# Shaping a minibinder for a CBS domain-containing protein

The target, a CBS domain-containing protein from Paraburkholderia sediminicola, or possibly one domain of it: MNASRYAPAGVGISHDPLVQPLRSVTHLCLASLLEEAQMLTYARSFGELTCGDVMSRPAICIPTKTSLKTARDILLRHRIKALPVTDGSKQVIGIVTWADVYGREETVRATEACSSRPDPWTVSSQETLVDSLMTERPETVEARTLLMTIVPMFAKHGHHHIPVVDSHGQLVGMMTQADVISGLYHHSQAFA

The starting design, an 84-residue minibinder: MDEETRRRLEALLAERRRIVESQYRRAEARGIATPEVRQVHEGELLILELLRQESEDVSPEEYIEMLEDLIARYYAKHPERRPQ

The site was mostly helical. Target Met39, Tyr42, Ala43 and Phe46 formed one hydrophobic patch, bordered by acidic Glu35 and Glu36. Target Val151, Pro152, Phe154 and Ala155 formed another, and Ile181, Leu184 and Tyr185 a third. Binder helix 2 reached all three, with support from helices 1 and 3.

All structures and outcomes here were computed from models of the interface, not measured. Each mutant carried replacements in the binder and was compared with the reference, the best design up to that point.

## 1. D57S+K77E

Predicted binding was about the same with D57S+K77E. Binder loop residue Asp57 had rested against target Lys81, and Lys77 in binder helix 3 had hydrogen-bonded to target Gln38. Neither new residue held a lasting contact, suggesting that these polar interactions contributed little. The starting design remained the reference.

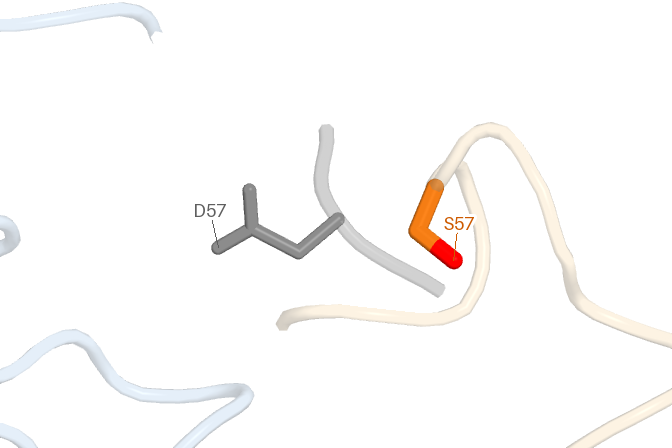
D57S, with the old binder laid onto the new pose, the old side chain gray and the new orange; target residues, blue in close-ups, are too distant to appear here. Only one of the repeated predictions is pictured each time, with dashes for its possible hydrogen bonds; some don't hold up in repeat predictions, and the text doesn't count them.

## 2. V40F+G43K

The calculation had no clear preference about V40F+G43K. In binder helix 2, Phe40 kept valine's contacts with target Tyr42, Ala43 and Phe46. Binder Gly43 had only grazed target Met148, whereas lysine lay against it and target Phe46, Val151 and Pro152. Losses elsewhere, including the hydrogen bond from binder Glu44 to target Tyr42, may have offset the added packing.

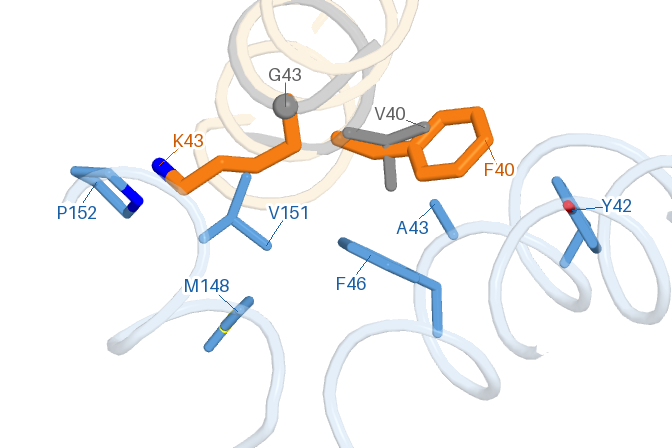
V40F+G43K with target Tyr42, Ala43, Phe46, Met148, Val151 and Pro152.

## 3. V37H+L46V

V37H+L46V lowered predicted affinity. In helix 2, binder His37 still touched target Ala43. Binder Leu46 had covered target Val151, Pro152 and Ala155, but the shorter valine reached only Val151, and binder Val40 lost target Tyr42. Reduced packing may have contributed, although the histidine could equally have been responsible.

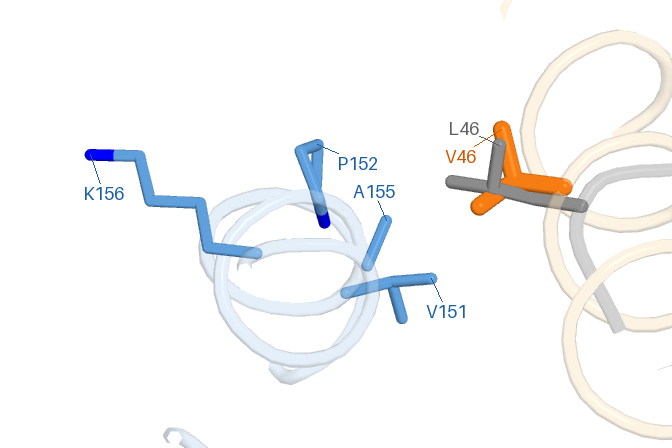
L46V with target Val151, Pro152, Ala155 and Lys156.

## 4. L50Q+M66L

The modelled interface deteriorated sharply with L50Q+M66L, and the binder could not be placed reliably. In helix 2, binder Leu50 had nestled among target Phe154, Ala155, Gln177 and Ile181; in helix 3, binder Met66 had met target Ile181 and Tyr185. Burying a polar amide in leucine's largely nonpolar site was plausibly costly, though that effect was not isolated.

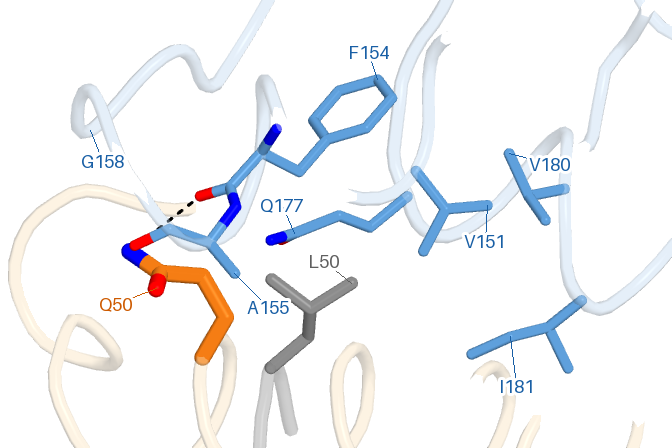
L50Q with target residues including Phe154, Ala155, Gln177 and Ile181.

## 5. E44Q+I47F

E44Q+I47F was strongly disfavored by the calculation. In helix 2, binder Glu44 had hydrogen-bonded to target Tyr42, and binder Ile47 had contacted target Leu184. The mutant removed a charge and added bulk one turn apart. With no dependable model of the complex, the two effects could not be separated.

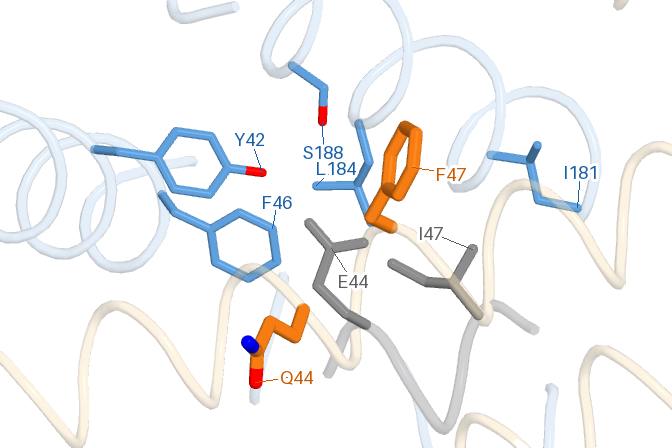
E44Q+I47F laid onto the reference pose, with target Tyr42, Phe46, Ile181, Leu184 and Ser188.

## 6. Q23M+L46V+E56I

Q23M+L46V+E56I left predicted affinity essentially unchanged. In helix 1, binder Met23 skimmed target Met39, as glutamine had. Binder Val46 again reached only target Val151. Binder Ile56 lost the loop's backbone hydrogen bond to target Lys81, while binder Glu54 gained contact with target Ile181. Valine at position 46 was thus tolerable in this combination.

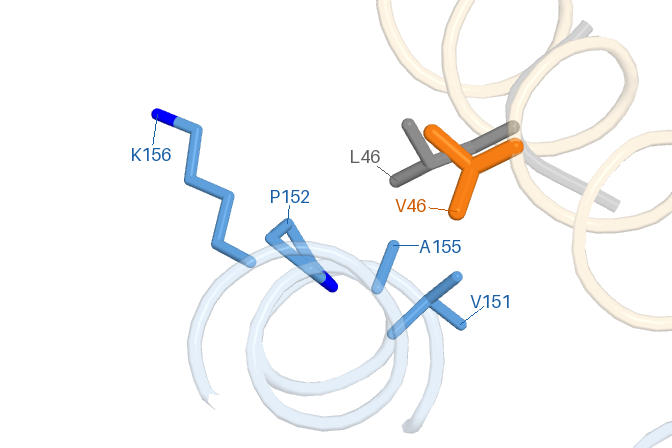
L46V beside target Val151, Pro152, Ala155 and Lys156.

## 7. E44F+L50M

Predicted binding was weaker for E44F+L50M. Binder Phe44 traded the hydrogen bond to target Tyr42 for packing against Tyr42 and Phe46. Binder Met50 kept leucine's partners and added target Val180. The contacts did not readily explain the decline; losing the charge or immobilizing a flexible methionine may have carried a cost.

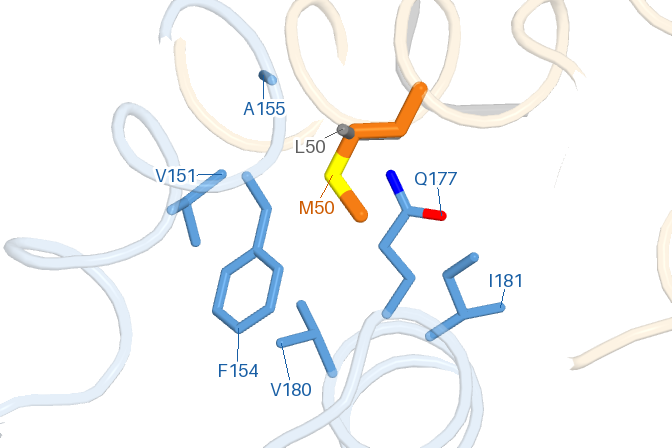
L50M with target Val151, Phe154, Ala155, Gln177, Val180 and Ile181.

## 8. E36R+L50F+R81K

E36R+L50F+R81K was inferior by the score. In helix 2, binder Glu36 had hardly reached target Ala43; arginine contacted target Ala43 and Gly47 and hydrogen-bonded to the backbone of target Arg44. Binder Lys81 preserved the loop's salt bridge to target Glu35. Binder Phe50 gained target Val180 but lost Gln177, so the rigid ring may have fitted less well than leucine.

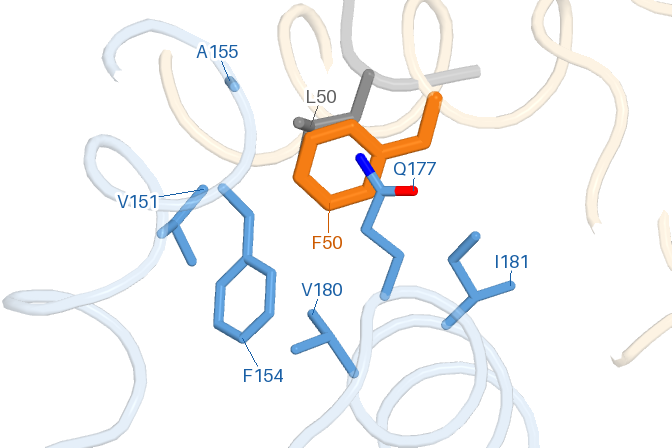
L50F with target Val151, Phe154, Ala155, Gln177, Val180 and Ile181.

## 9. R30Y+I47V+L50H

Predicted affinity fell steeply with R30Y+I47V+L50H, and no trustworthy arrangement emerged. Arg30 in binder helix 1 had formed a salt bridge with target Glu35, which tyrosine could not supply. Valine shortened the binder side chain facing target Leu184, and histidine brought polarity to binder position 50. Any of these could have contributed.

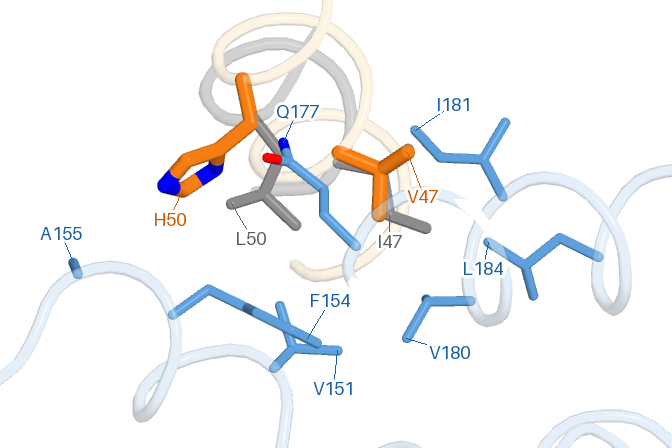
I47V+L50H with target residues including Phe154, Ala155, Ile181 and Leu184.

## 10. Q39N+L46F

The calculation disfavored Q39N+L46F. In helix 2, binder Asn39 remained, like glutamine, at the fringe of target Met148. Binder Phe46 kept target Val151 and Ala155 but lost Pro152, and binder Leu50 lost target Phe154. The larger ring may have disturbed its neighbour's seating.

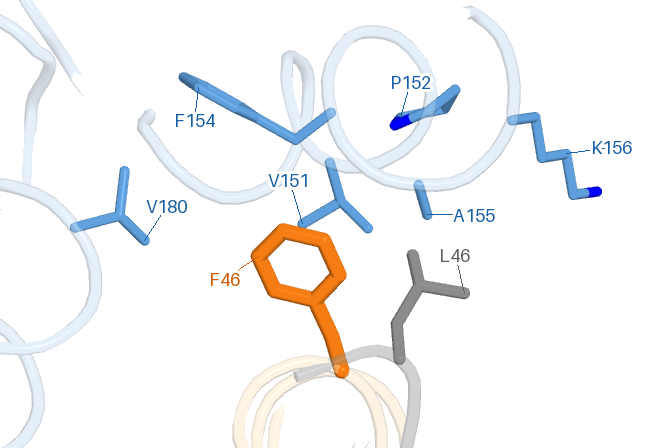
L46F with target residues including Val151, Pro152, Phe154 and Ala155.

## 11. M66V+D69F

With M66V+D69F, the modelled interface deteriorated. In helix 3, binder Val66 retained methionine's partners, target Ile181 and Tyr185. Binder Asp69 had hydrogen-bonded to target Tyr185 and Gln189, whereas phenylalanine could only lean against them. The lost bonds were a plausible cause, as was valine's smaller volume.

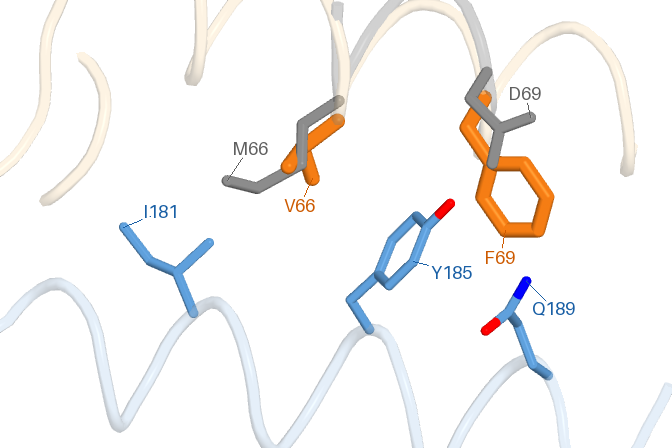
M66V+D69F with target Ile181, Tyr185 and Gln189.

## 12. V40F+E44V+L46K

V40F+E44V+L46K gave much weaker predicted binding and left the binder's position uncertain. Binder Phe40 had been tolerated in mutant 2, which pointed toward the other replacements. Binder Val44 could not hydrogen-bond to target Tyr42, and binder Lys46 put a charge where leucine had covered nonpolar target Val151, Pro152 and Ala155.

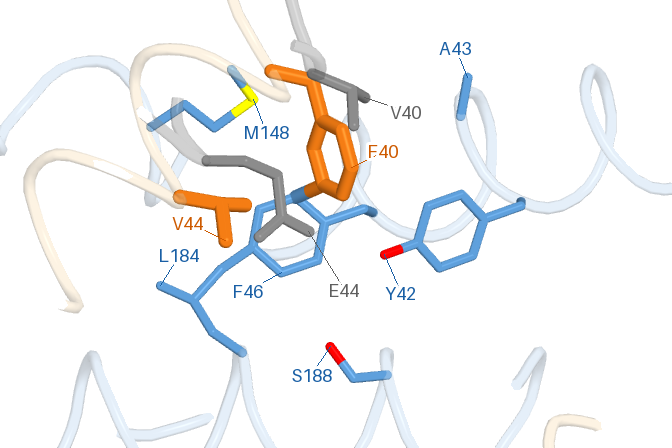
V40F+E44V with target residues including Tyr42, Ala43, Phe46 and Met148.

## 13. Q39V+E56K+K77Q

Q39V+E56K+K77Q was about level with the reference by the score. Binder Val39 made fuller contact with target Met148. Binder Lys56 lost the backbone hydrogen bond to target Lys81, and binder Gln77 gave up target Gln38, merely brushing target Ala192. These outlying hydrogen bonds again appeared dispensable.

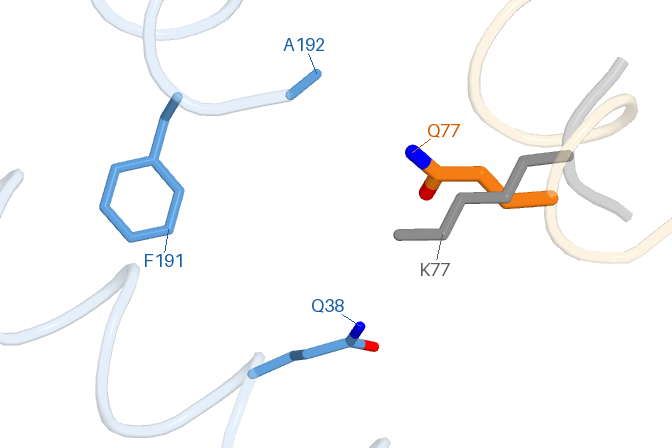
K77Q with target Gln38, Phe191 and Ala192.

## 14. Q39H+L70Q

Predicted affinity hardly moved with Q39H+L70Q. Binder His39 settled against target Met148, which glutamine had only grazed. In helix 3, binder Gln70 contacted target Tyr185 as leucine had, suggesting that this position could accept a polar side chain. The starting design was still the reference.

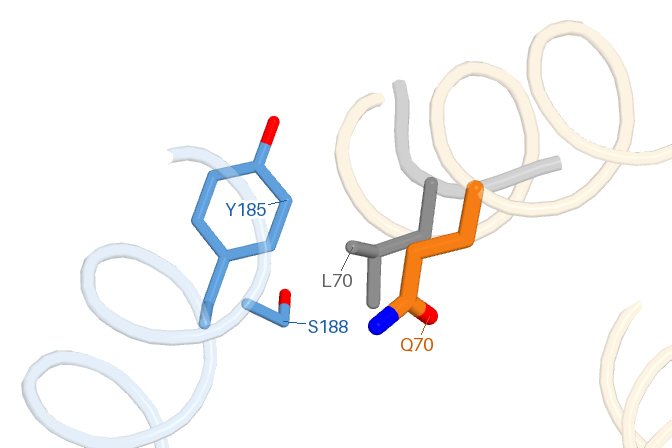
L70Q with target Tyr185 and Ser188.

## 15. E44M+L51A+M66W

E44M+L51A+M66W was far inferior by the score, with no reliable docking geometry. Methionine removed the binder carboxylate that had bonded to target Tyr42. Binder Leu51, in helix 2, and Met66 had both touched target Ile181. Shrinking one while enlarging the other may have spoiled that fit, but no single cause was established.

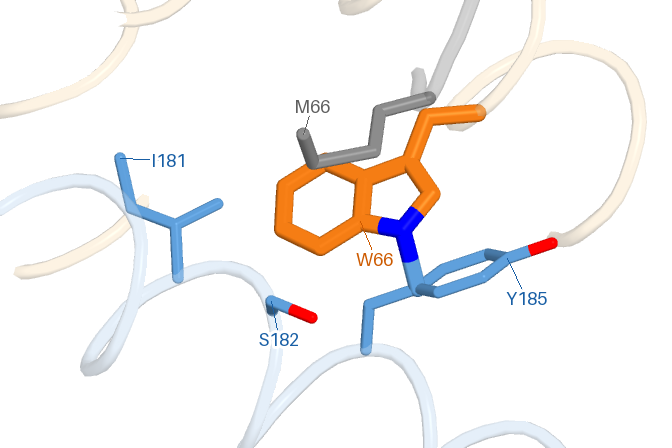
M66W with target Ile181, Ser182 and Tyr185.

## 16. G43K+E44K+E56D

Predicted binding was much stronger with G43K+E44K+E56D. Binder Lys43 reached across target Phe46, Met148 and Val151, where glycine had offered almost nothing. Binder Lys44 exchanged the bond to target Tyr42 for a hydrogen bond to the backbone of target Ala190 and packing against Phe191. Binder Arg16 gained bonds to the backbone of target Phe191 and Ala192, while binder Asp56 touched target Lys81 without the former backbone bond.

Lysine's methylene chain can cover nonpolar surface, and its amine can bond to carbonyls. Since G43K had brought no net gain in mutant 2, engaging the target's C-terminal tail was a plausible explanation, though no replacement was tested alone. All three were carried forward in the new reference.

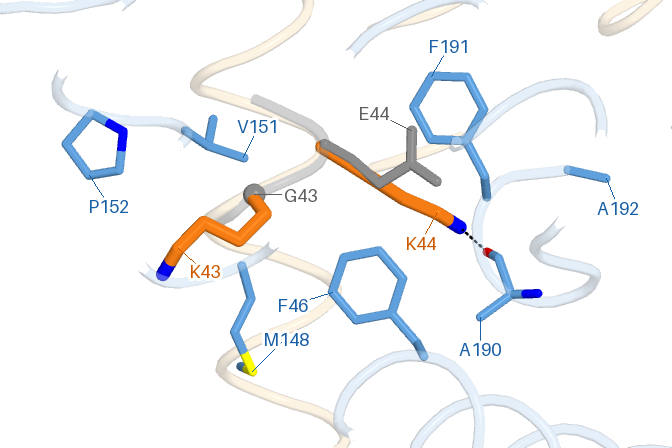
G43K+E44K with target residues including Phe46, Met148, Val151, Ala190 and Phe191.

## 17. K43I+L46F

The calculation heavily disfavored K43I+L46F, and the complex could not be modelled with confidence. Binder Lys43 had spanned target Phe46, Met148 and Val151, while binder Leu46 had covered target Val151, Pro152, Ala155 and Lys156. Isoleucine may have lacked lysine's reach, and phenylalanine may have fitted poorly, as suspected in mutant 10. Neither was kept.

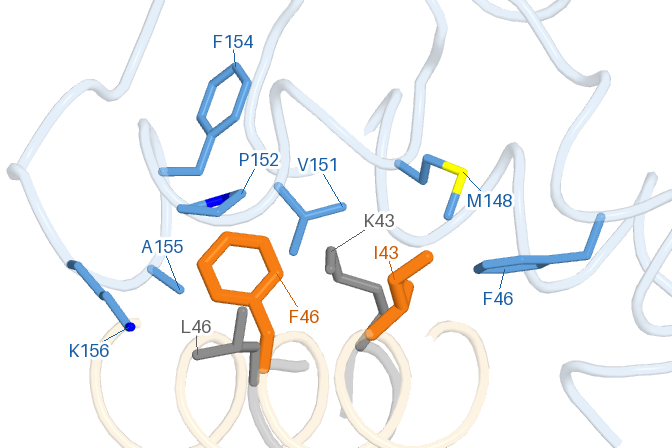
K43I+L46F laid onto the reference pose, with target residues including Phe46, Met148, Val151, Pro152 and Ala155.

## 18. H41F+I47F

The modelled interface improved with H41F+I47F. In helix 2, binder His41 had lacked a stable partner, whereas phenylalanine met target Met39. Binder Phe47 kept target Ile181 and Leu184, gave up Val151 and Phe191, and gained Tyr185. The hydrogen bond from binder Lys44 moved to the backbone of target Phe191.

Both rings plausibly suited their hydrophobic partners, and both were kept. I47F had also appeared in mutant 5, so its effect either depended on its neighbours or was outweighed by the accompanying replacement.

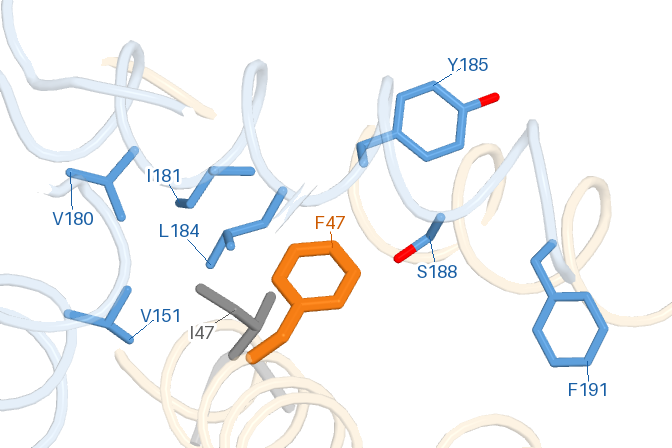
I47F with target residues including Val151, Ile181, Leu184, Tyr185 and Phe191.

## The final design and what the target wants

Mutant 18 was the best overall. It carried H41F+G43K+E44K+I47F+E56D, with a confidently modelled interface and far higher predicted affinity than the start.

Its sequence: MDEETRRRLEALLAERRRIVESQYRRAEARGIATPEVRQVFEKKLLFLELLRQESDDVSPEEYIEMLEDLIARYYAKHPERRPQ

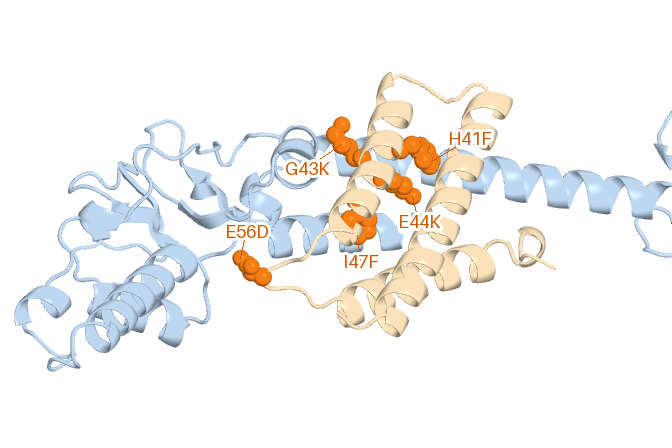
The whole final complex, with the target pale blue, the binder pale orange and side chains that differ from the start as orange spheres.

The predictions favored an interface carried by binder helix 2. Leucine suited binder position 50, against target Phe154, Ala155 and Ile181; every mutant that replaced it was disfavored, although each had other replacements too. Leucine was also the safest choice at binder position 46, where valine was tolerated once. Phenylalanines at binder positions 41 and 47 were favored together, facing target Met39 and the Ile181–Tyr185 patch respectively.

Beside this core, the predictions favored long, positively charged side chains, introduced together: binder Lys43 across target Phe46 and Met148, and binder Lys44 at the backbone of the target's tail. The best design also retained binder Arg30 against acidic target Glu35 and Glu36, binder Leu51 and Met66 against target Ile181, and binder Asp69 bonded to target Tyr185 and Gln189. Binder positions 39, 56, 57, 70 and 77 accepted some variety.

As far as combined replacements could show, the predictions argued against polar or aromatic residues at binder position 50, a ring or a charge at 46, uncharged residues at 44, and giving up Met66 or the hydrogen bonds of Asp69 in binder helix 3.